Shaping a nanobody against a CRM domain protein

A histidine stands out from a helix of the target, a CRM domain-containing protein from Myxococcia. Around it lie basic side chains, more histidines and a small nonpolar patch, with a loop rich in lysine and phenylalanine alongside. The binder is a nanobody directed at this surface.

The target sequence, which may be one domain of the protein: MPLTGKQRRHLRALGHHLEPVVIVGQSGVTEGVIAAVEQALQDHELIKVKINEGPETRQEASARIAEGTGAEQAQLLGRTALYFKKRKEKSKFEKF

The starting nanobody: EVQLVESGGGLVQAGGSLRLSCVASGIMTDDMVLAWYRQPPGNERDWVATIFYDYLHYADSVKGRFTVSRDNAKNTLYLQMNSLEPEDTATYYCWDGDEDIWGQGTLVTVSS

Folding the sequences together gives this model.
Amino acid sequence: MPLTGKQRRHLRALGHHLEPVVIVGQSGVTEGVIAAVEQALQDHELIKVKINEGPETRQEASARIAEGTGAEQAQLLGRTALYFKKRKEKSKFEKF
Amino acid sequence: EVQLVESGGGLVQAGGSLRLSCVASGIMTDDMVLAWYRQPPGNERDWVATIFYDYLHYADSVKGRFTVSRDNAKNTLYLQMNSLEPEDTATYYCWDGDEDIWGQGTLVTVSS
């Protein structure tokens, strides 16, 4: 189920303090980037990704990351995207 | 609209304890994202802790020493600070993350 507006607002608030843990460089959204984001989501469920200038627009890169990882995008603010993917077990986000 | 008022700050010796309170003017519920931040003298505001339902998350520098909690019946958010260090000296702010509302802050000074 897609995130509701209220859920997105909660996730933005919960992630406010986060620093990006994955950086998309000038090569764009590579298989390596997708793997890194997947691992970070497995570790943290809610992460920020920095999308530097590259071959894709920030909207294209953001969408490719969501598609490739199965994550929901809770925010795209400037060149920073907030992604959420709840773990099936031992989730820290049980209310989502 | 919700207003937040922090209290409980003061001067405390290193190794001591202090409990901060943040009273909300509106009704406090479990589905609110509430947090503590702190601003050391001459520095930027740093995140300390967040509470949302039973989700409790802490900055690495305070894990094991600080505990965030809330009492919805009193519309109050708490920060229990133990084993205080001089580096914990800062103005502590309460934050409603859903409404992006900050309190005015309460000063904590930890002396050696």

Residues are numbered sequentially along each chain, not by an antibody scheme. Every structure and binding change here is a computer prediction, with nothing measured at the bench.

That histidine is the target's His10. At the start, the binder's Asp31 (CDR1) and Asp98 (CDR3) hydrogen-bond to it, while Val33 (CDR1) and Phe52 (CDR2) rest against it. Each mutant is built from and compared with the parent sequence, meaning the best design so far. All swaps are in the binder.

Val33Asp with Gly97Phe is predicted to diminish binding sharply. In the parent, Val33 sits against the target's His10, Ala13 and Leu14, and Gly97 in CDR3 just grazes Ala13. The mutant cannot be placed reliably on the target. A charge on a nonpolar patch could be responsible, as could a large ring where there was no side chain.

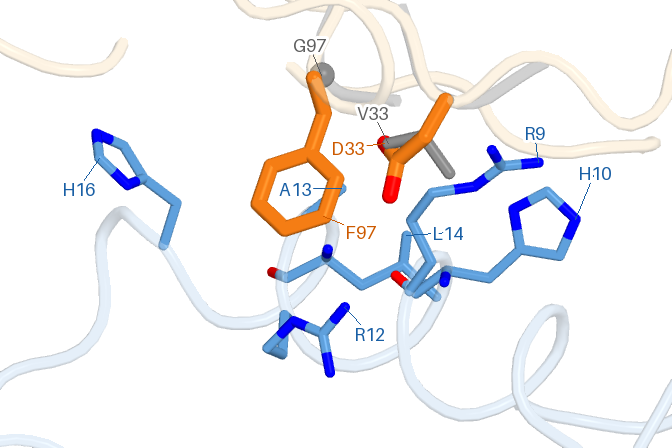
Val33Asp and Gly97Phe overlaid on the parent's pose, with old side chains gray, new ones orange, and target residues including His10, Ala13 and Leu14 blue. These views use one predicted model apiece and draw its polar contacts as dashes; the text follows the consensus of the predictions, so the two can differ.

Phe52Leu with Tyr55Phe, both in CDR2, ranks far worse. The parent's Phe52 lies against the target's His10, Leu14 and Phe96, bridging helix and loop, while Tyr55 meets the target's Leu14, Lys92 and Phe93. One swap removes a ring and the other a hydroxyl, and with no dependable complex their effects cannot be separated.

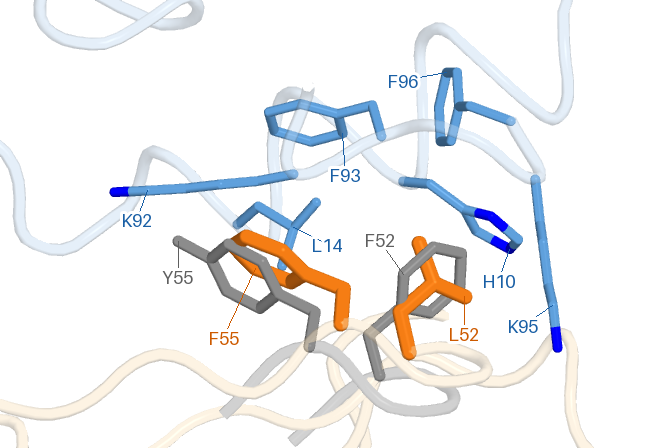
Phe52Leu and Tyr55Phe among the target's His10, Leu14, Lys92, Phe93 and Phe96.

With Phe52Tyr alone, predicted binding is much weaker. The only addition is a hydroxyl on the ring beside the target's His10, Leu14 and Phe96, yet the binding mode becomes uncertain. In this parent, at least, the extra polar group seems hard to accommodate.

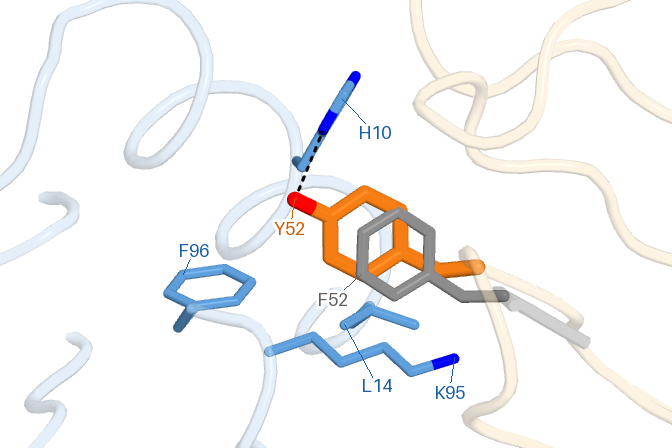
Phe52Tyr beside the target's His10, Leu14, Lys95 and Phe96.

Tyr53Trp with Tyr55Asp comes out far behind in the prediction. The parent's Tyr53 leans on the target's Lys95, and Tyr55 covers the target's Leu14, Lys92 and Phe93. No trustworthy arrangement emerges for the mutant. Aspartate might seem a match for a lysine-rich loop, but it offers little to the nonpolar residues there, and the bulkier tryptophan may also interfere.

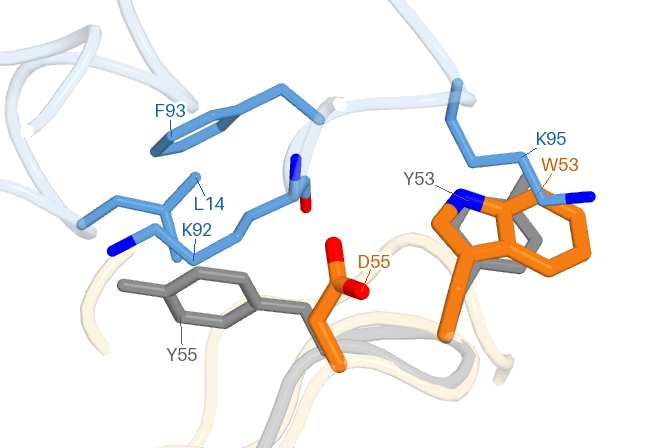
Tyr53Trp and Tyr55Asp overlaid on the parent's pose, with the target's Leu14, Lys92, Phe93 and Lys95.

Phe52Pro with Gly97Asp is computed to be highly unfavorable, and the mutant has no well-defined place on the target. Proline removes the ring that spans helix and loop and may distort the CDR2 backbone, while aspartate would bring a charge near the target's Ala13.

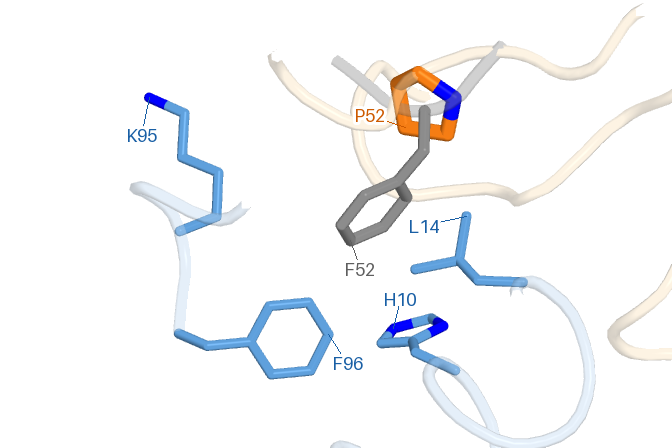
Phe52Pro overlaid on the parent's pose, with the target's His10, Leu14, Lys95 and Phe96.

Phe52Leu with Glu99Gln ranks far worse. The parent's Glu99, in CDR3, only brushes the target's Arg9, so suspicion falls on the loss of the well-connected Phe52 ring. That remains an inference, since leucine is not tested alone and the mutant's contacts are too uncertain to read.

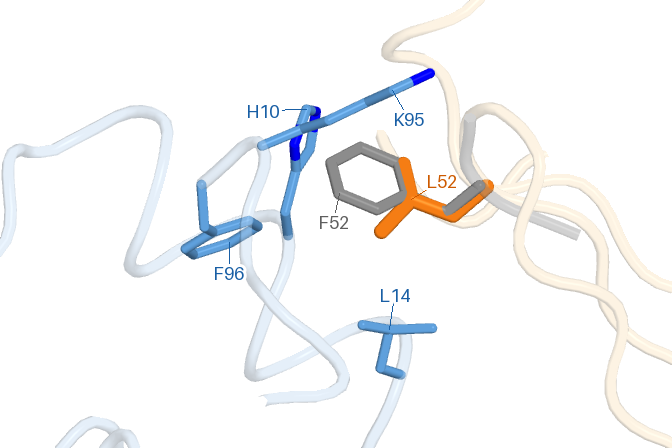
Phe52Leu next to the target's His10, Leu14, Lys95 and Phe96.

Val33Ile with Gly97Val is predicted to diminish binding. The nanobody sits differently: Ile33 keeps the target's Ala13 but trades His10 and Leu14 for Arg9 and Arg12, and Val97 meets the target's His16. Both swaps add branched bulk, which suggests that the original arrangement has little spare room against the helix.

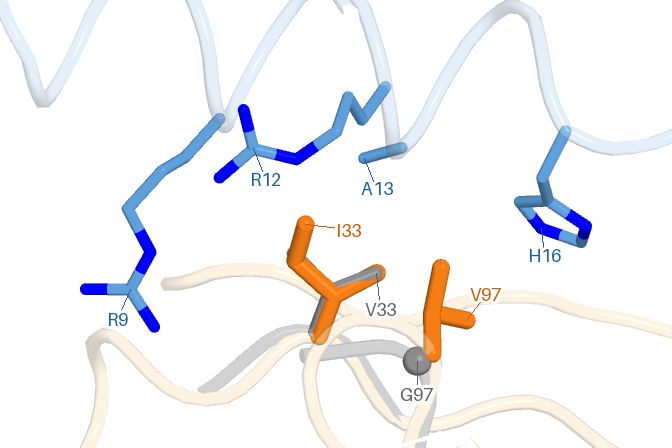
Val33Ile and Gly97Val with the target's Arg9, Arg12, Ala13 and His16, the parent overlaid on the mutant's pose.

Asp54Glu with Asp98Leu is predicted to boost binding. In CDR3, Asp98 gives up its hydrogen bond to the target's His10. Leu98 instead lies against that histidine and the target's Arg9, with a backbone hydrogen bond to the arginine. In CDR2, Asp54 has no lasting contact and Glu54 merely skims the target's Lys95. Leucine is the likelier contributor, since an arginine's carbon chain and a histidine's ring both offer packing surface, but neither swap is isolated. Both enter the parent sequence.

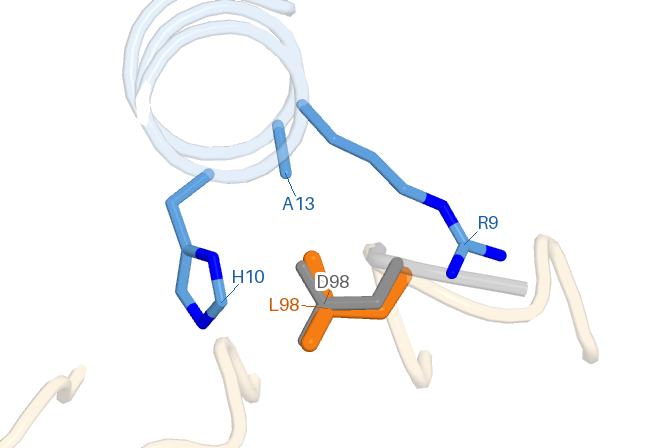
Asp98Leu with the target's Arg9, His10 and Ala13.

Val33Met with Leu98Gln comes out far behind in the prediction, with no credible docking. Methionine may be too long for the space valine fills by the target's Ala13 and Leu14, and glutamine puts a polar amide where leucine covers the target's Arg9 and His10.

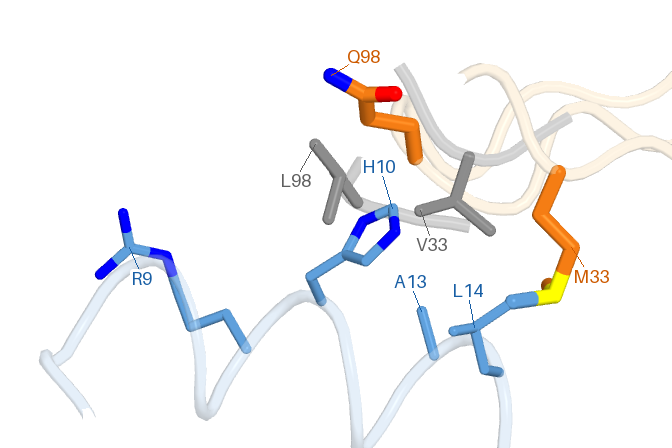
Val33Met and Leu98Gln near the target's Arg9, His10, Ala13 and Leu14.

For Asp31His with Trp95Leu, predicted binding is much weaker. The parent's Asp31 forms a salt bridge with the target's Lys6 and a backbone hydrogen bond to His10, while Trp95 in CDR3 covers the target's Ala13 and His16. The mutant's position is unresolved. Losing the negative charge, the broad ring or both could account for it.

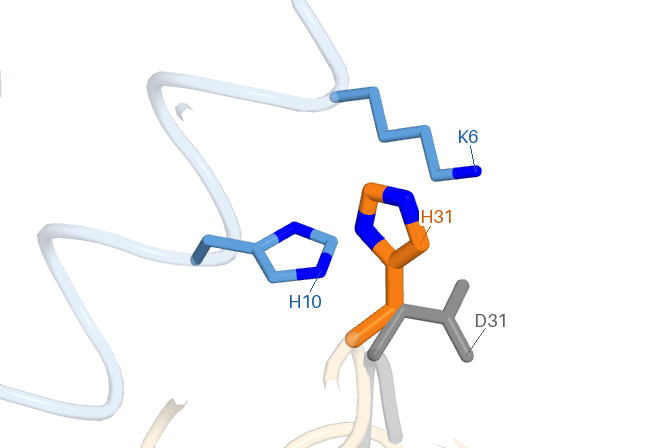
Asp31His beside the target's Lys6 and His10.

Asp31Asn with Tyr55Arg is computed to be strongly unfavorable. Asparagine keeps aspartate's shape but cannot form the salt bridge to the target's Lys6, and arginine brings a positive charge where tyrosine touches the target's Lys92. There is no reliable complex to inspect, but both swaps make the binder more positive opposite a basic surface, a plausible cost.

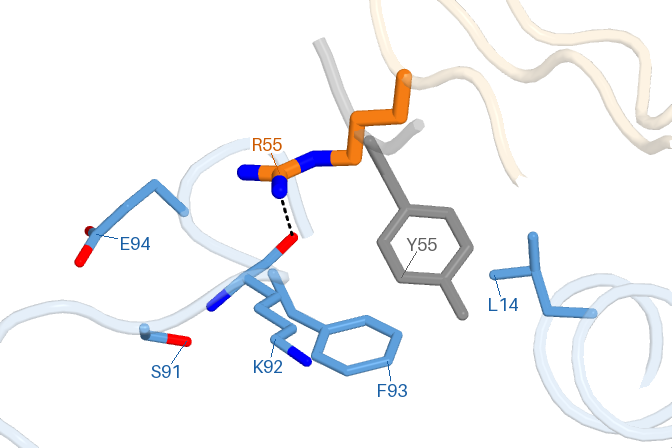
Tyr55Arg with the target's Leu14 and its loop from Ser91 to Glu94.

Tyr53Leu with Tyr55Trp ranks worse. Leu53 loses the tyrosine's hold on the target's Lys95, and the binder's Glu54 now lies against that lysine and forms a salt bridge with it. Trp55 keeps the contact with the target's Lys92 and adds Leu14. These gains apparently fail to offset the loss of Tyr53, or else the larger ring has a cost of its own.

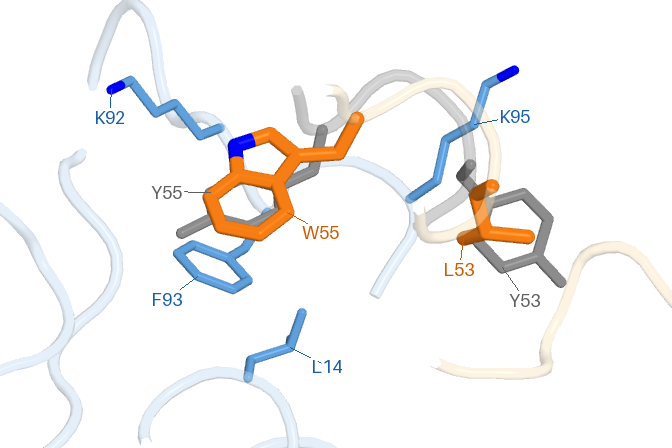
Tyr53Leu and Tyr55Trp by the target's Leu14, Lys92, Phe93 and Lys95.

Phe52Ser with Trp95Phe is predicted to diminish binding greatly. Ser52 hydrogen-bonds to the target's His10 but gives up the ring's packing against His10, Leu14, Lys95 and Phe96. Phe95 fails to maintain the tryptophan's contacts with the target's Ala13 and His16. Elsewhere in the binder, Tyr53 gains contact with His10, but Leu98 loses it and Asp31 loses its salt bridge and hydrogen bond. The large rings may therefore help hold other residues in place.

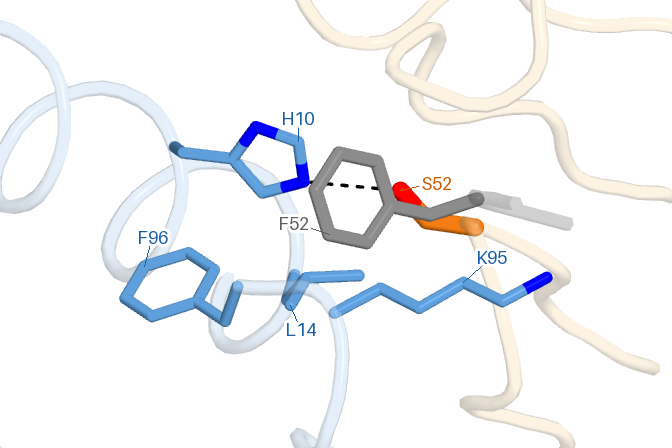
Phe52Ser amid the target's His10, Leu14, Lys95 and Phe96.

Thr29Asp with Glu99Gln comes out ahead in the prediction. Position 29, in CDR1, has no lasting target contact before or after. Gln99 abandons the salt bridge that Glu99 makes with the target's Arg9 in this parent, while the binder's Asp31 gains a further hydrogen bond to His10. The swapped residues' own contacts do not explain the improvement, though a small adjustment of CDR1 might. Both swaps are carried forward.

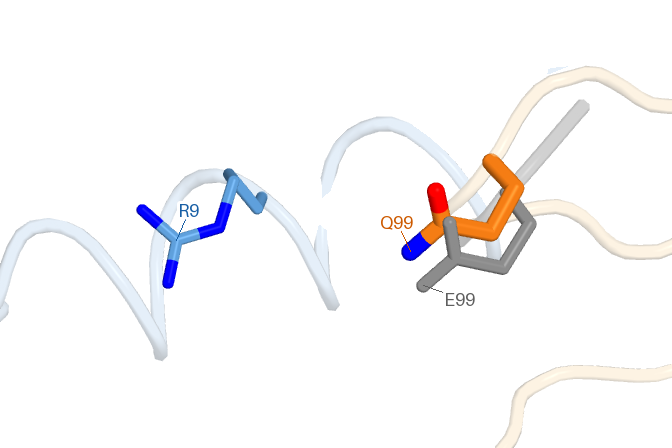
Glu99Gln and the target's Arg9.

Phe52Tyr, made in this newer parent, leaves predicted binding about the same and is not adopted. Like phenylalanine, tyrosine meets the target's His10, Leu14, Lys95 and Phe96, although the binder's Tyr55 slips off the target's Lys92. The same swap is very costly in the starting design, so its effect depends on the surrounding sequence. Perhaps an interface better supported elsewhere can absorb the hydroxyl.

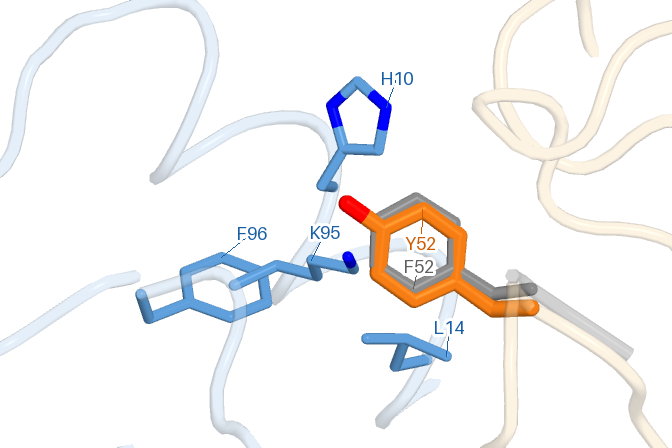
Phe52Tyr with the target's His10, Leu14, Lys95 and Phe96.

With Tyr55Met, predicted binding is stronger. Tyrosine here touches the target's Leu14, Lys92 and Phe93, whereas methionine settles among Phe93, Lys95 and Phe96. The binder's His57 gains a hydrogen bond to the backbone of Lys92 and a contact with Phe93, and its framework Tyr37 reaches the target's His17, although Asp31 loses its extra hydrogen bond. A flexible nonpolar chain probably fits against the loop's phenylalanines better than a rigid ring does. This single swap earns the credit and joins the parent sequence.

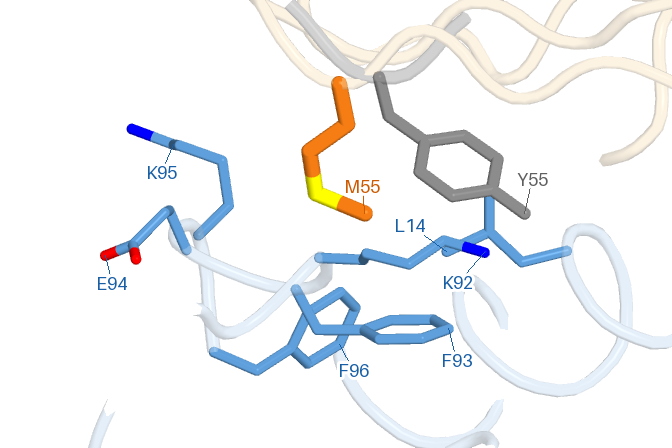
Tyr55Met with the target's Leu14 and its loop from Lys92 to Phe96.

Met55Tyr with His57Asp is computed to be unfavorable. Tyr55 returns to the target's Leu14, Lys92 and Phe93. Asp57, also in CDR2, loses the histidine's hydrogen bond and packing, and only grazes the target's His17 and Lys92. The binder's Asp31 regains its extra hydrogen bond, but Tyr37 leaves His17. Undoing the methionine may be enough to explain the decline.

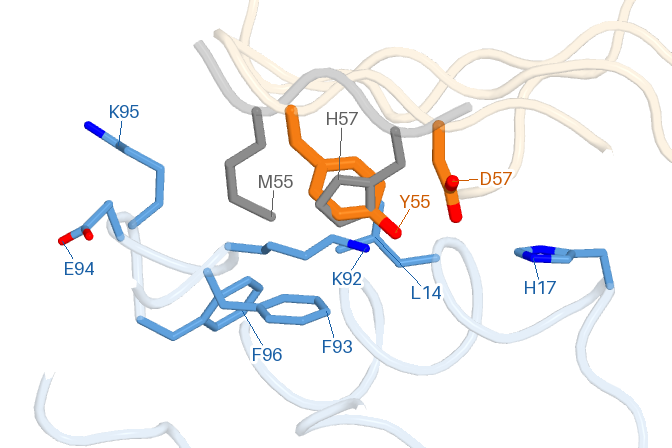
Met55Tyr and His57Asp with the target's Leu14, His17 and loop residues Lys92 to Phe96.

His57Glu ranks about level with the parent sequence, which stays as it is. Glu57 forms a salt bridge with the target's Lys92 in place of the histidine's backbone hydrogen bond and Phe93 contact. Asp31 recovers its extra hydrogen bond, while Met55 loses the target's Lys95 and Phe96 and Tyr37 loses His17. The polar gains seem roughly to balance the lost packing.

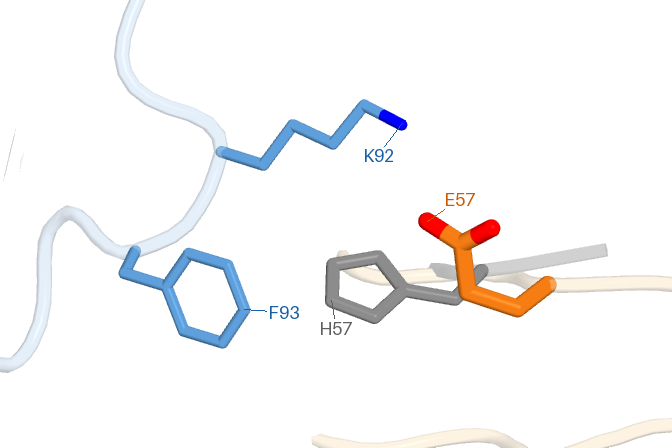
His57Glu beside the target's Lys92 and Phe93.

Asp31Leu with Trp95Tyr comes out far behind in the prediction, and no convincing complex forms. Leucine cannot pair with the charge of the target's Lys6, and tyrosine offers a smaller ring to the target's Ala13 and His16. Either loss could be responsible.

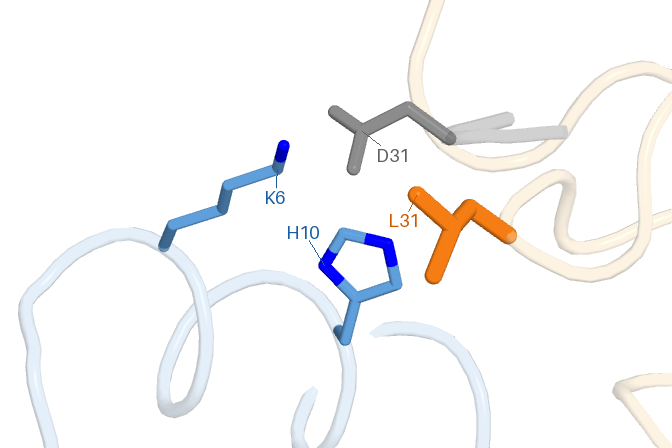
Asp31Leu next to the target's Lys6 and His10.

The best design overall carries Thr29Asp, Asp54Glu, Tyr55Met, Asp98Leu and Glu99Gln. It ranks far better than the start, and its interface is predicted with confidence.

Its sequence: EVQLVESGGGLVQAGGSLRLSCVASGIMDDDMVLAWYRQPPGNERDWVATIFYEMLHYADSVKGRFTVSRDNAKNTLYLQMNSLEPEDTATYYCWDGLQDIWGQGTLVTVSS

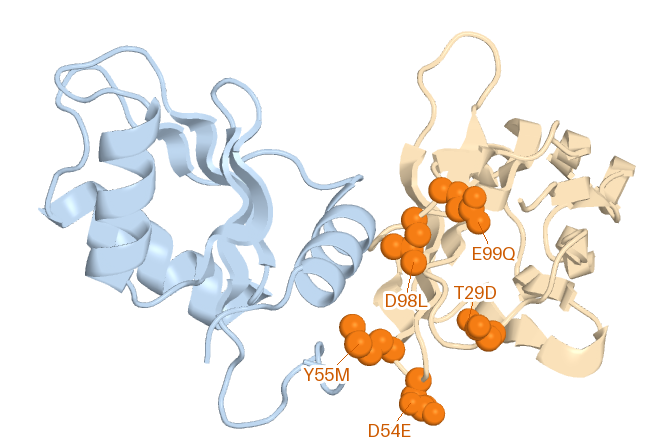
The whole final complex, with the target pale blue, the binder pale orange and the side chains that differ from the start as orange spheres.

The predictions favor a binder that covers both the target's helix and its neighboring loop. Along the helix, they favor an acidic Asp31 facing the target's Lys6, a compact nonpolar Val33 over Ala13 and Leu14, a broad Trp95 over Ala13 and His16, and a nonpolar Leu98 against Arg9 and His10. These preferences come from paired swaps, so each is tentative. The framework's Tyr37 and Trp47 add contact with the target's His17, though neither is varied.

Between helix and loop, the predictions favor an aromatic ring at binder position 52, with phenylalanine the safer choice and tyrosine tolerated only in a later parent. On the loop, they favor Tyr53 against the target's Lys95 and, most clearly, a flexible Met55 against its Phe93 and Phe96. Binder position 57 can engage the target's Lys92 with either histidine or glutamate.

Designs fare worse in the predictions when their swaps include added bulk or charge at binder positions 33 and 97, smaller side chains at 52 or 95, a charge at 55, or loss of the acid at 31. Basic as this site is, a new salt bridge does not guarantee stronger predicted binding, and close nonpolar packing appears to matter at least as much.